# Nanobody substitutions against the gas vesicle protein GvpO

The starting design is a 122-residue nanobody directed at gas vesicle synthesis protein GvpO from Clostridium. All structures and binding effects described here are inferred by computation, not observed in experiments.

Target sequence: MLMVSIINSVNKFFEEVLEEKCRILGVVKDGENWKSICEVQIDPEYTTRKGIGDMVEIYNVYLDDKQEIVGYEVVSTQRRAMENNGFI

Starting nanobody: DVQLVESGGGSVQAGGSLRLSCAASGRTELITTTAWFRQAPGKEREFVVAIIWLIGSTSYADSVKGRFTISVDNAKDTVYLQMNSLKPEDTAVYYCAALALQEGTNFHKLYWGLGTQVTVSS

The predicted pose of the binder on its target:
């Protein structure tokens, strides 16, 4: 399935080229091209020690109409949604 | 705004060695990561190795670990791939790729070289 192929390509790109593990939040069509929205957790040992909560960087990964990656951007740093513990 | 030119490809017997070079030009100060990919006839392009320039961190495909070594010469803006203990299955066109920040943005664009042929005969 096309979505699965994009997800696999983006995961491999992060692990192999960027040396990061990502969580893919969504894949959207962008004209004839594609965009994958991903999050990468900021070092949890550091953020726990500083008491600033579970932080992620949000990435946009851009793919062409042949589902090949053409580039990426770092969009923002955000606190990941907290379930029941309320830490900041 | 980045150009990549590969060289050093050629033919070698199995067990031999080759050293590939990737010379970068243009706005090379914006390069953050370089990588080698390869593509054999009739196959999809596959990852070989990457290096993050600032920290020297490397990532190798399992099929080449222990045989291939990537390095960067920052003074020459050149990336090297030392390939030892070559096998016939290493036969492919090898492509250099680079991620470079587009000035004035937060976008990293992926640039590709034209490739260099490596042929390993039995």
């Amino acid at each position: 399935m096309l979505m699965v192929s994009i997800i696999n390509s983006v995961n491999k790109f992060f692990e192999e080229v960027l040396e990061e593990k990502c969580r893919i939040l969504g894949v959207v069509k962008d004209g004839e091209n594609w965009k994958s929205i991903c999050e990468v957790q900021i070092d949890p040992e550091y953020t726990t020690r500083k008491g600033i909560g579970d932080m992620v960087e949000i990435y946009n990964v851009y793919l062409d109409d042949k589902q090949e990656i053409v580039g990426y951007e770092v969009v923002s740093t955000q606190r990941r949604a907290m379930e029941n513990n309320g830490f900041i | 705004d980045v150009q990549l030119v590969e060289s050093g490809g050629g033919s070698v017997q199995a067990g031999g060695s080759l050293r590939l070079s990737c010379a970068a030009s243009g706005r090379t100060e914006l390069i953050t990561t370089t990588a080698w990919f390869r593509q054999a006839p009739g196959k999809e392009r596959e990852f070989v190795v990457a290096i993050i320039w600032l920290i020297g961190s490397t990532s190798y495909a399992d099929s080449v670990k222990g045989r291939f070594t990537i390095s960067v010469d920052n003074a020459k803006d050149t990336v090297y791939l030392q390939m030892n203990s070559l096998k016939p299955e290493d036969t492919a066109v090898y492509y250099c790729a680079a991620l470079a920040l587009q000035e004035g943005t937060n976008f990293h664009k992926l640039y590709w070289g034209l490739g260099t042929q490596v042929t390993v005969s039995s």

Numbering runs sequentially along each chain, with no antibody scheme. The nanobody's CDR3 lies along a target strand, where binder N106, H108 and L110 hydrogen-bond to the backbone of target V74, Y72 and V70, respectively. The binder's CDR2 meets the end of a target helix and the following loop, at E16 and E19. From the framework, binder F47 rests against target E16 and V17, and binder R45 forms a salt bridge with target E68.

Each round alters the binder and is compared with the parent sequence, the best design up to that point.

## 1. A50→V + L110→R

Binder A50, in CDR2, grazes target E16 and V17, while L110 both hydrogen-bonds to and rests on target V70. The variant comes out far behind in the prediction, with no reliable binding arrangement. A charged arginine may suit the nonpolar surface around V70 poorly, but the two substitutions cannot be separated.

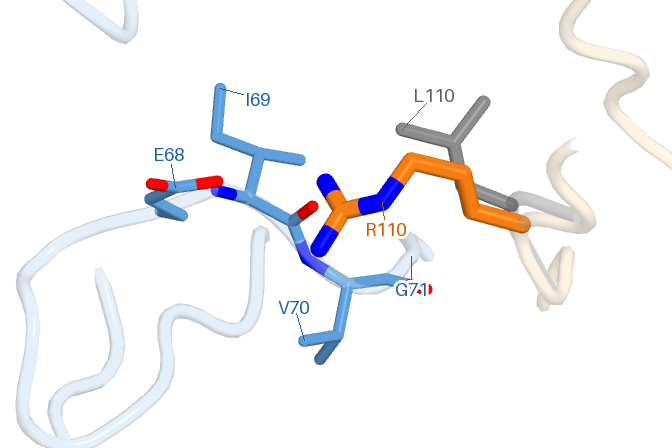
L110→R, overlaid on the parent's position near target E68, I69, V70 and G71, with the old side chain gray, the new one orange and target residues blue. Each close-up shows one of several predicted models, with close polar atoms joined by dashes; a bond that most other predictions lack is treated as absent in the text.

## 2. T33→S + F107→I + H108→Y + L110→H

In CDR1, binder T33 just reaches target V17. In CDR3, F107 covers target Y62, G71, Y72 and E73, and H108 and L110 pair with the strand at Y72 and V70. This combination ranks far worse, and no dependable complex emerges. Changing three residues along the strand together may disturb its fit, though none can be singled out.

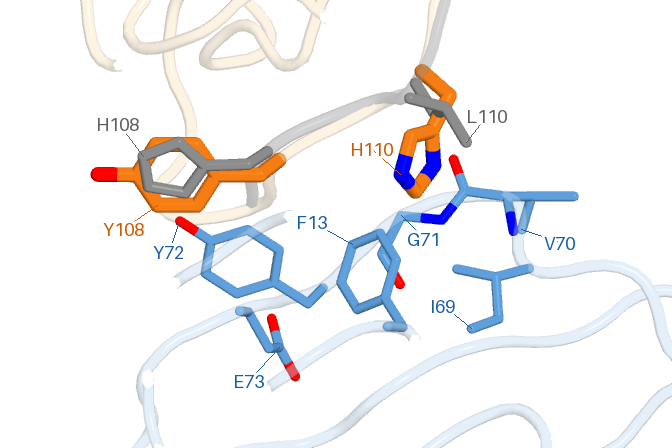
L110→H and H108→Y, overlaid on the parent's position beside target F13 and I69 to E73.

## 3. A50→R + N106→S + F107→P + L110→T

Binder A50 sits lightly against the target helix, while N106, F107 and L110 line the strand from target V74 to V70. The set is predicted to be strongly deleterious, leaving the nanobody's placement uncertain. Proline removes an aromatic ring and constrains the backbone, and arginine adds considerable bulk at position 50, so there are several plausible causes.

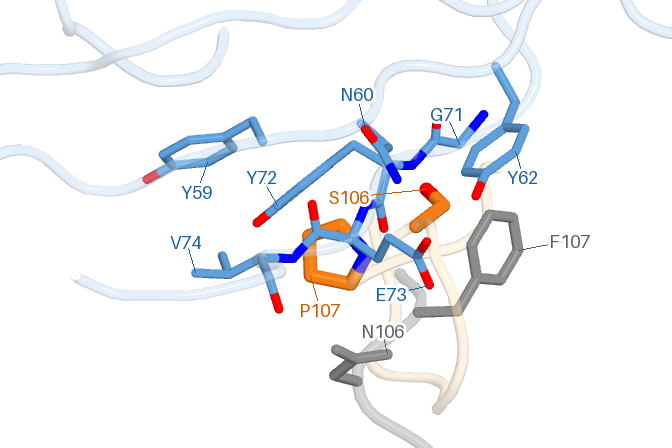
F107→P and N106→S, overlaid on the parent's position near target Y59, N60, Y62 and G71 to V74.

## 4. A50→P + I52→L + L99→F + N106→Y

Binder A50 and I52 skim the target between E16 and E19. L99, in CDR3, leans on target F13 and Y72, and N106 bonds to the backbone of V74. The result ranks far worse and yields no trustworthy complex. Proline could distort the start of CDR2, and tyrosine may not reproduce the asparagine's bond, but there are no contacts to confirm either idea.

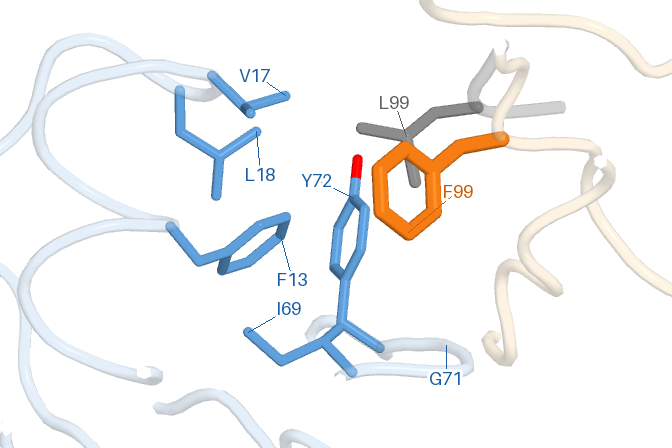
L99→F among target F13, V17, L18, I69, G71 and Y72.

## 5. L99→I + H108→L

Both binder residues touch target Y72: L99 also reaches F13, and H108 adds a backbone hydrogen bond. The pair falls far behind in the prediction, again without a credible placement. Losing the flat histidine ring against Y72 is a possible reason, although the isoleucine is not tested separately in this parent.

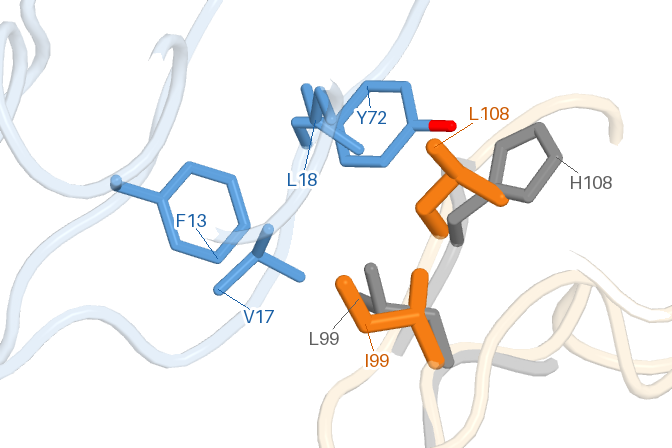
H108→L and L99→I, overlaid on the parent's position near target F13, V17, L18 and Y72.

## 6. L99→V

Binder L99 lies against the aromatic rings of target F13 and Y72. With valine, the design ranks better and becomes the parent sequence. V99 keeps Y72, binder L110 takes up the contact with F13, and binder S59 loses a backbone hydrogen bond to target E19. The shorter side chain may let CDR3 settle differently while keeping the patch nonpolar.

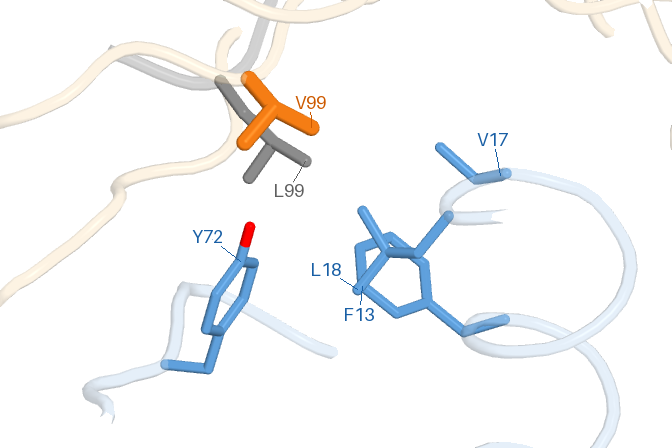
L99→V beside target F13, V17, L18 and Y72.

## 7. E29→D + I52→K

Binder E29, in CDR1, has no lasting contact with the target, and I52 now rests on target E19. The pair is predicted to be beneficial and is carried forward. K52 forms a salt bridge with E19, hydrogen-bonds to the backbone of target L18 and lies against both. D29 stays off the interface, so charge pairing by the lysine is the likelier explanation, though it is not isolated.

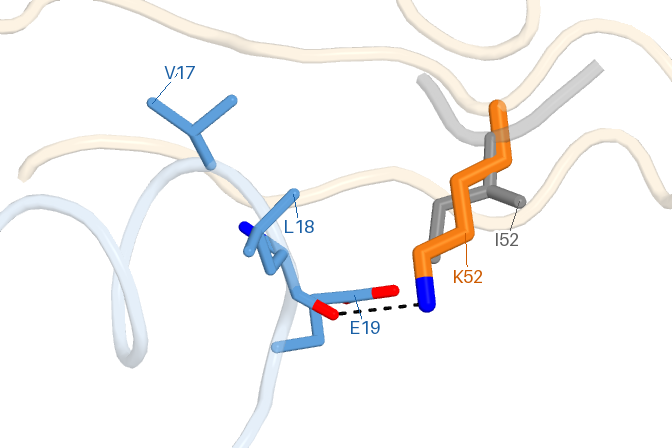
I52→K next to target V17, L18 and E19.

## 8. V99→I

Binder V99 contacts target Y72. Isoleucine ranks about the same, so valine stays. I99 reaches target F13 as well as Y72, but the added contact brings no predicted advantage. Its tolerance here points toward H108→L, or the combination, as the problem in round 5, although the parent has since changed.

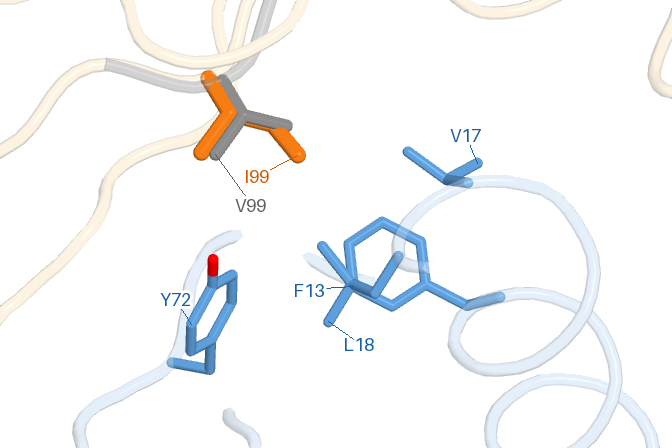
V99→I with target F13, V17, L18 and Y72.

## 9. S57→N + V99→N

Binder S57, in CDR2, hydrogen-bonds to target E19, and V99 sits against target Y72. The two asparagines come out far behind in the prediction. N57 only brushes E19, and N99 makes faint contact with F13, V17, L18 and Y72, while binder F107 gains target E73. A polar amide probably fits that hydrophobic patch badly, and the lost hydrogen bond may add to the cost.

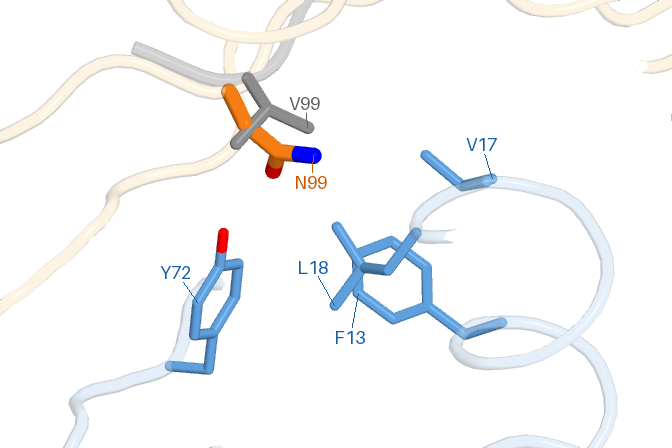
V99→N facing target F13, V17, L18 and Y72.

## 10. T33→N + W53→L + I55→T + S59→K

Binder T33 grazes target V17, while W53 and I55 in CDR2 make no persistent contact. S59 hydrogen-bonds to the backbone of target E16 and rests on E19. The variant comes out ahead in the prediction and is the new parent sequence.

N33 bonds to the backbone of V17, and K59 trades the E16 bond for a salt bridge with target E15 while still touching E19. L53 and T55 remain off the target. Binder V99 gains target F13, whereas F47 loses V17 and K52 loses L18. The new polar contacts plausibly suit this acidic helix end, but the credit belongs to the set.

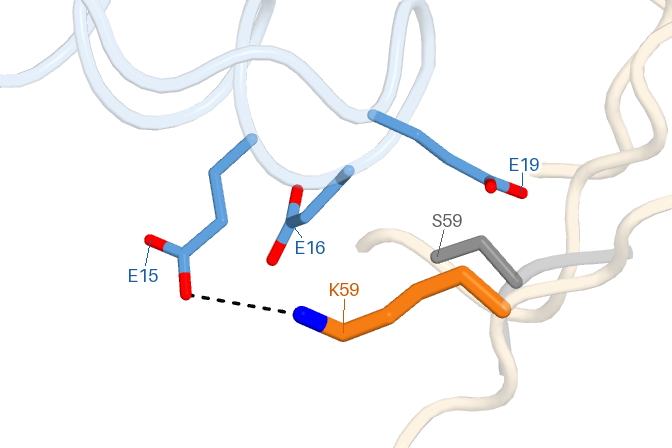
S59→K near target E15, E16 and E19.

## 11. L110→V

Binder L110 touches target F13 and I69 and pairs with the backbone of V70. Valine is predicted to be neutral and is not kept. V110 retains these contacts and adds packing against V70 and Y72, while binder A35 and F37 gain contacts on the helix. However, binder S57 loses its bond to E19 and K59 its salt bridge, so gains and losses may cancel.

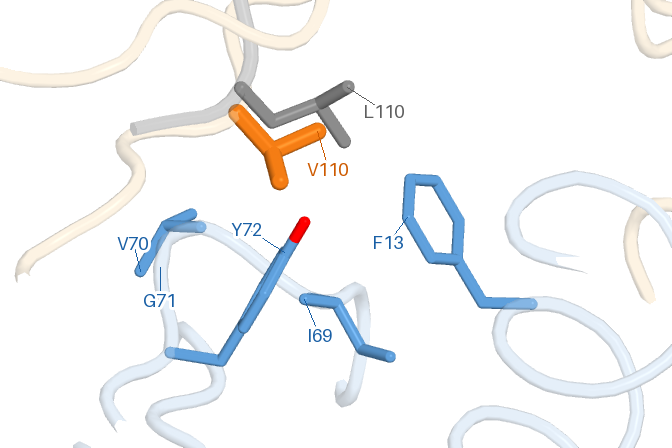
L110→V against target F13 and I69 to Y72.

## 12. T58→A

Binder T58, in CDR2, now has only marginal contact with target E19. The ranking is essentially unchanged with alanine, and the parent stands. A58 is just as peripheral, which suggests that the threonine side chain contributes little.

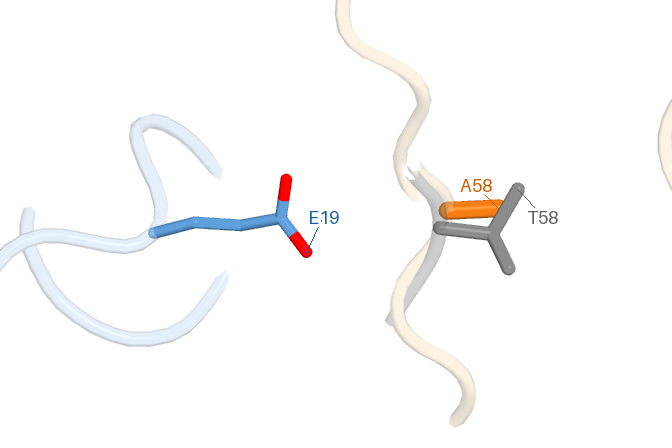
T58→A beside target E19.

## 13. K52→V + S57→D + N106→Q + L110→Y

Binder K52 rests on target E19 and S57 hydrogen-bonds to it. N106 bonds to target V74, and L110 meets F13, I69 and V70. Together the substitutions rank worse. V52 and Y110 keep their predecessors' contacts, but D57 puts a negative charge beside E19 and Q106 loses the V74 bond. Binder K59 also gives up its salt bridge for other contacts. Charge repulsion and the missing bonds are likely contributors.

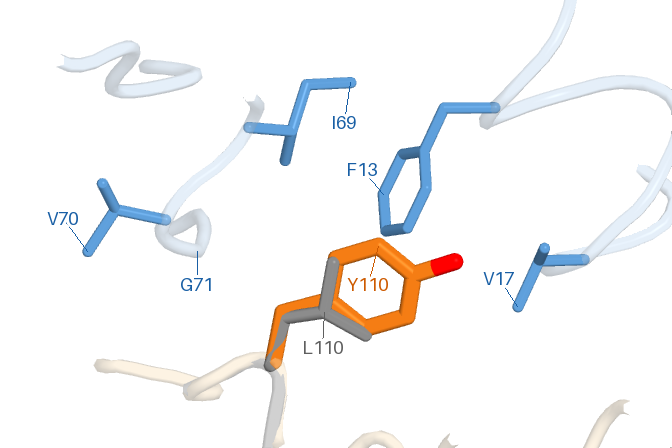
L110→Y near target F13, V17, I69, V70 and G71.

## 14. S57→N + N106→T + F107→V + H108→W

Binder S57 and N106 hydrogen-bond to target E19 and V74, respectively. F107 spans target Y62, G71 and Y72, and H108 pairs with Y72. This set is predicted to be deleterious. W108 preserves the Y72 contacts, but N57 loses its bond, T106 bonds to E73 instead, and V107 lies only against E73. Valine is probably too small to cover the same surface as the ring, one of several possible costs.

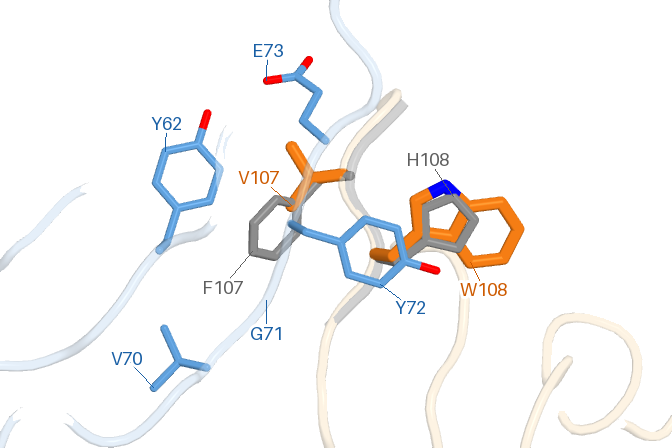
F107→V and H108→W along target Y62 and V70 to E73.

## 15. S57→W + V99→Y

Binder S57 bonds to target E19, while V99 touches target F13 and Y72. The pair finishes level with the parent in the prediction and is not adopted. W57 keeps a hydrogen bond to E19 and lies against E16 and E19, and Y99 adds V17. Binder K52 forms a salt bridge with E19, while some neighboring packing is lost. Both sites apparently have room for large rings, without a net benefit.

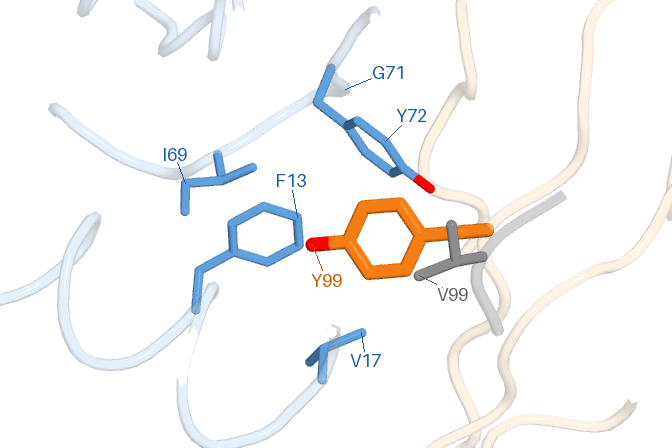
V99→Y among target F13, V17, I69, G71 and Y72.

## 16. N106→H + L110→Q

Binder N106 bonds to the backbone of target V74, and L110 contacts F13, I69 and V70. The variant comes out behind in the prediction. H106 only skims the strand, while Q110 keeps F13 and the V70 backbone bond but loses I69. Binder V99 also slips off target Y72. The missing V74 bond and weaker hydrophobic packing could each contribute.

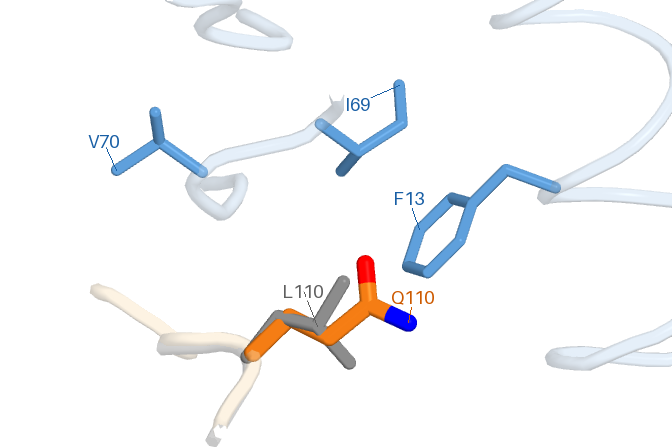
L110→Q beside target F13, I69 and V70.

## 17. S57→Q + F107→Q

Binder S57 hydrogen-bonds to target E19, and F107 lies across target Y62, G71 and Y72. With two glutamines, the design ranks worse. Q57 keeps the E19 bond, whereas Q107 leaves its predecessor's partners to contact and hydrogen-bond with E73. Loss of the aromatic packing is the more likely cause, echoing round 14.

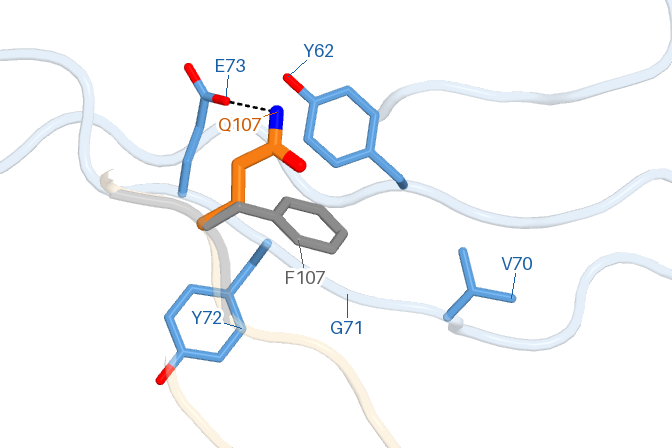
F107→Q near target Y62 and V70 to E73.

## 18. H108→F

Binder H108 lies against target Y72 and shares a backbone hydrogen bond with it. Phenylalanine makes no real difference to the ranking, so histidine remains. F108 preserves both interactions, while binder K59 gains a backbone bond to target E19 and V99 loses F13. A flat ring appears to be enough here, without histidine's nitrogens.

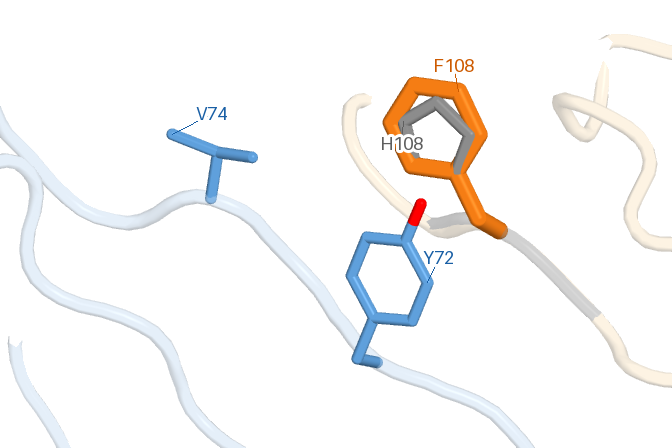
H108→F next to target Y72 and V74.

## 19. F107→Y

Binder F107 covers target Y62, G71 and Y72. Tyrosine is predicted to be neutral, and the parent is retained. Y107 holds all of those contacts and extends to E73, while binder L110 gains packing on V70. The shared ring probably does the work, with the hydroxyl merely tolerated.

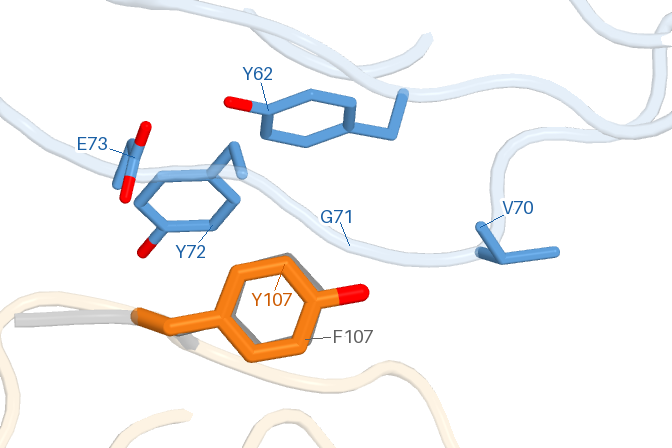
F107→Y against target Y62 and V70 to E73.

## The final design and what the predictions favor

The best design is the one from round 10, carrying E29→D + T33→N + I52→K + W53→L + I55→T + S59→K + L99→V. It ranks far better than the start, and its interface is predicted with confidence.

Final nanobody: DVQLVESGGGSVQAGGSLRLSCAASGRTDLITNTAWFRQAPGKEREFVVAIKLLTGSTKYADSVKGRFTISVDNAKDTVYLQMNSLKPEDTAVYYCAAVALQEGTNFHKLYWGLGTQVTVSS

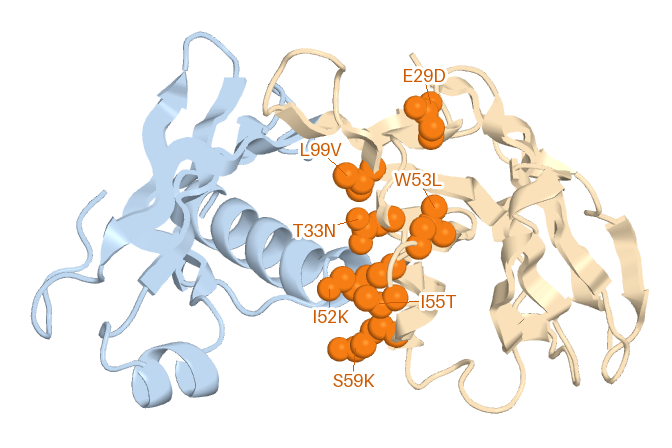
The whole final complex, with the target pale blue, the binder pale orange and side chains that differ from the start as orange spheres.

Along the target strand, the predictions favor a CDR3 that pairs its backbone with V70 and Y72 through binder positions 110 and 108. They favor an aromatic ring at 107 (phenylalanine or tyrosine), a ring at 108 (histidine or phenylalanine) and leucine or valine at 110. Asparagine at 106 bonds to target V74, and every variant replacing it ranks worse, though always with other substitutions present.

Against target F13 and Y72, binder position 99 suits a largely hydrophobic side chain. Valine ranks above leucine, while isoleucine and, alongside W57, tyrosine match valine.

At the acidic helix end, the favored design offers lysines at 52 and 59 and hydrogen-bond donors at 33 and 57, facing target E15, V17 and E19. Framework F37, R45 and F47 also contact the target but are never varied.

The predictions argue against a negative charge beside target E19, a small polar residue at binder 99, a nonaromatic residue at 107 and a charged or strongly polar one at 110. These cautions all come from combined substitutions, so they are less certain than the single-substitution results.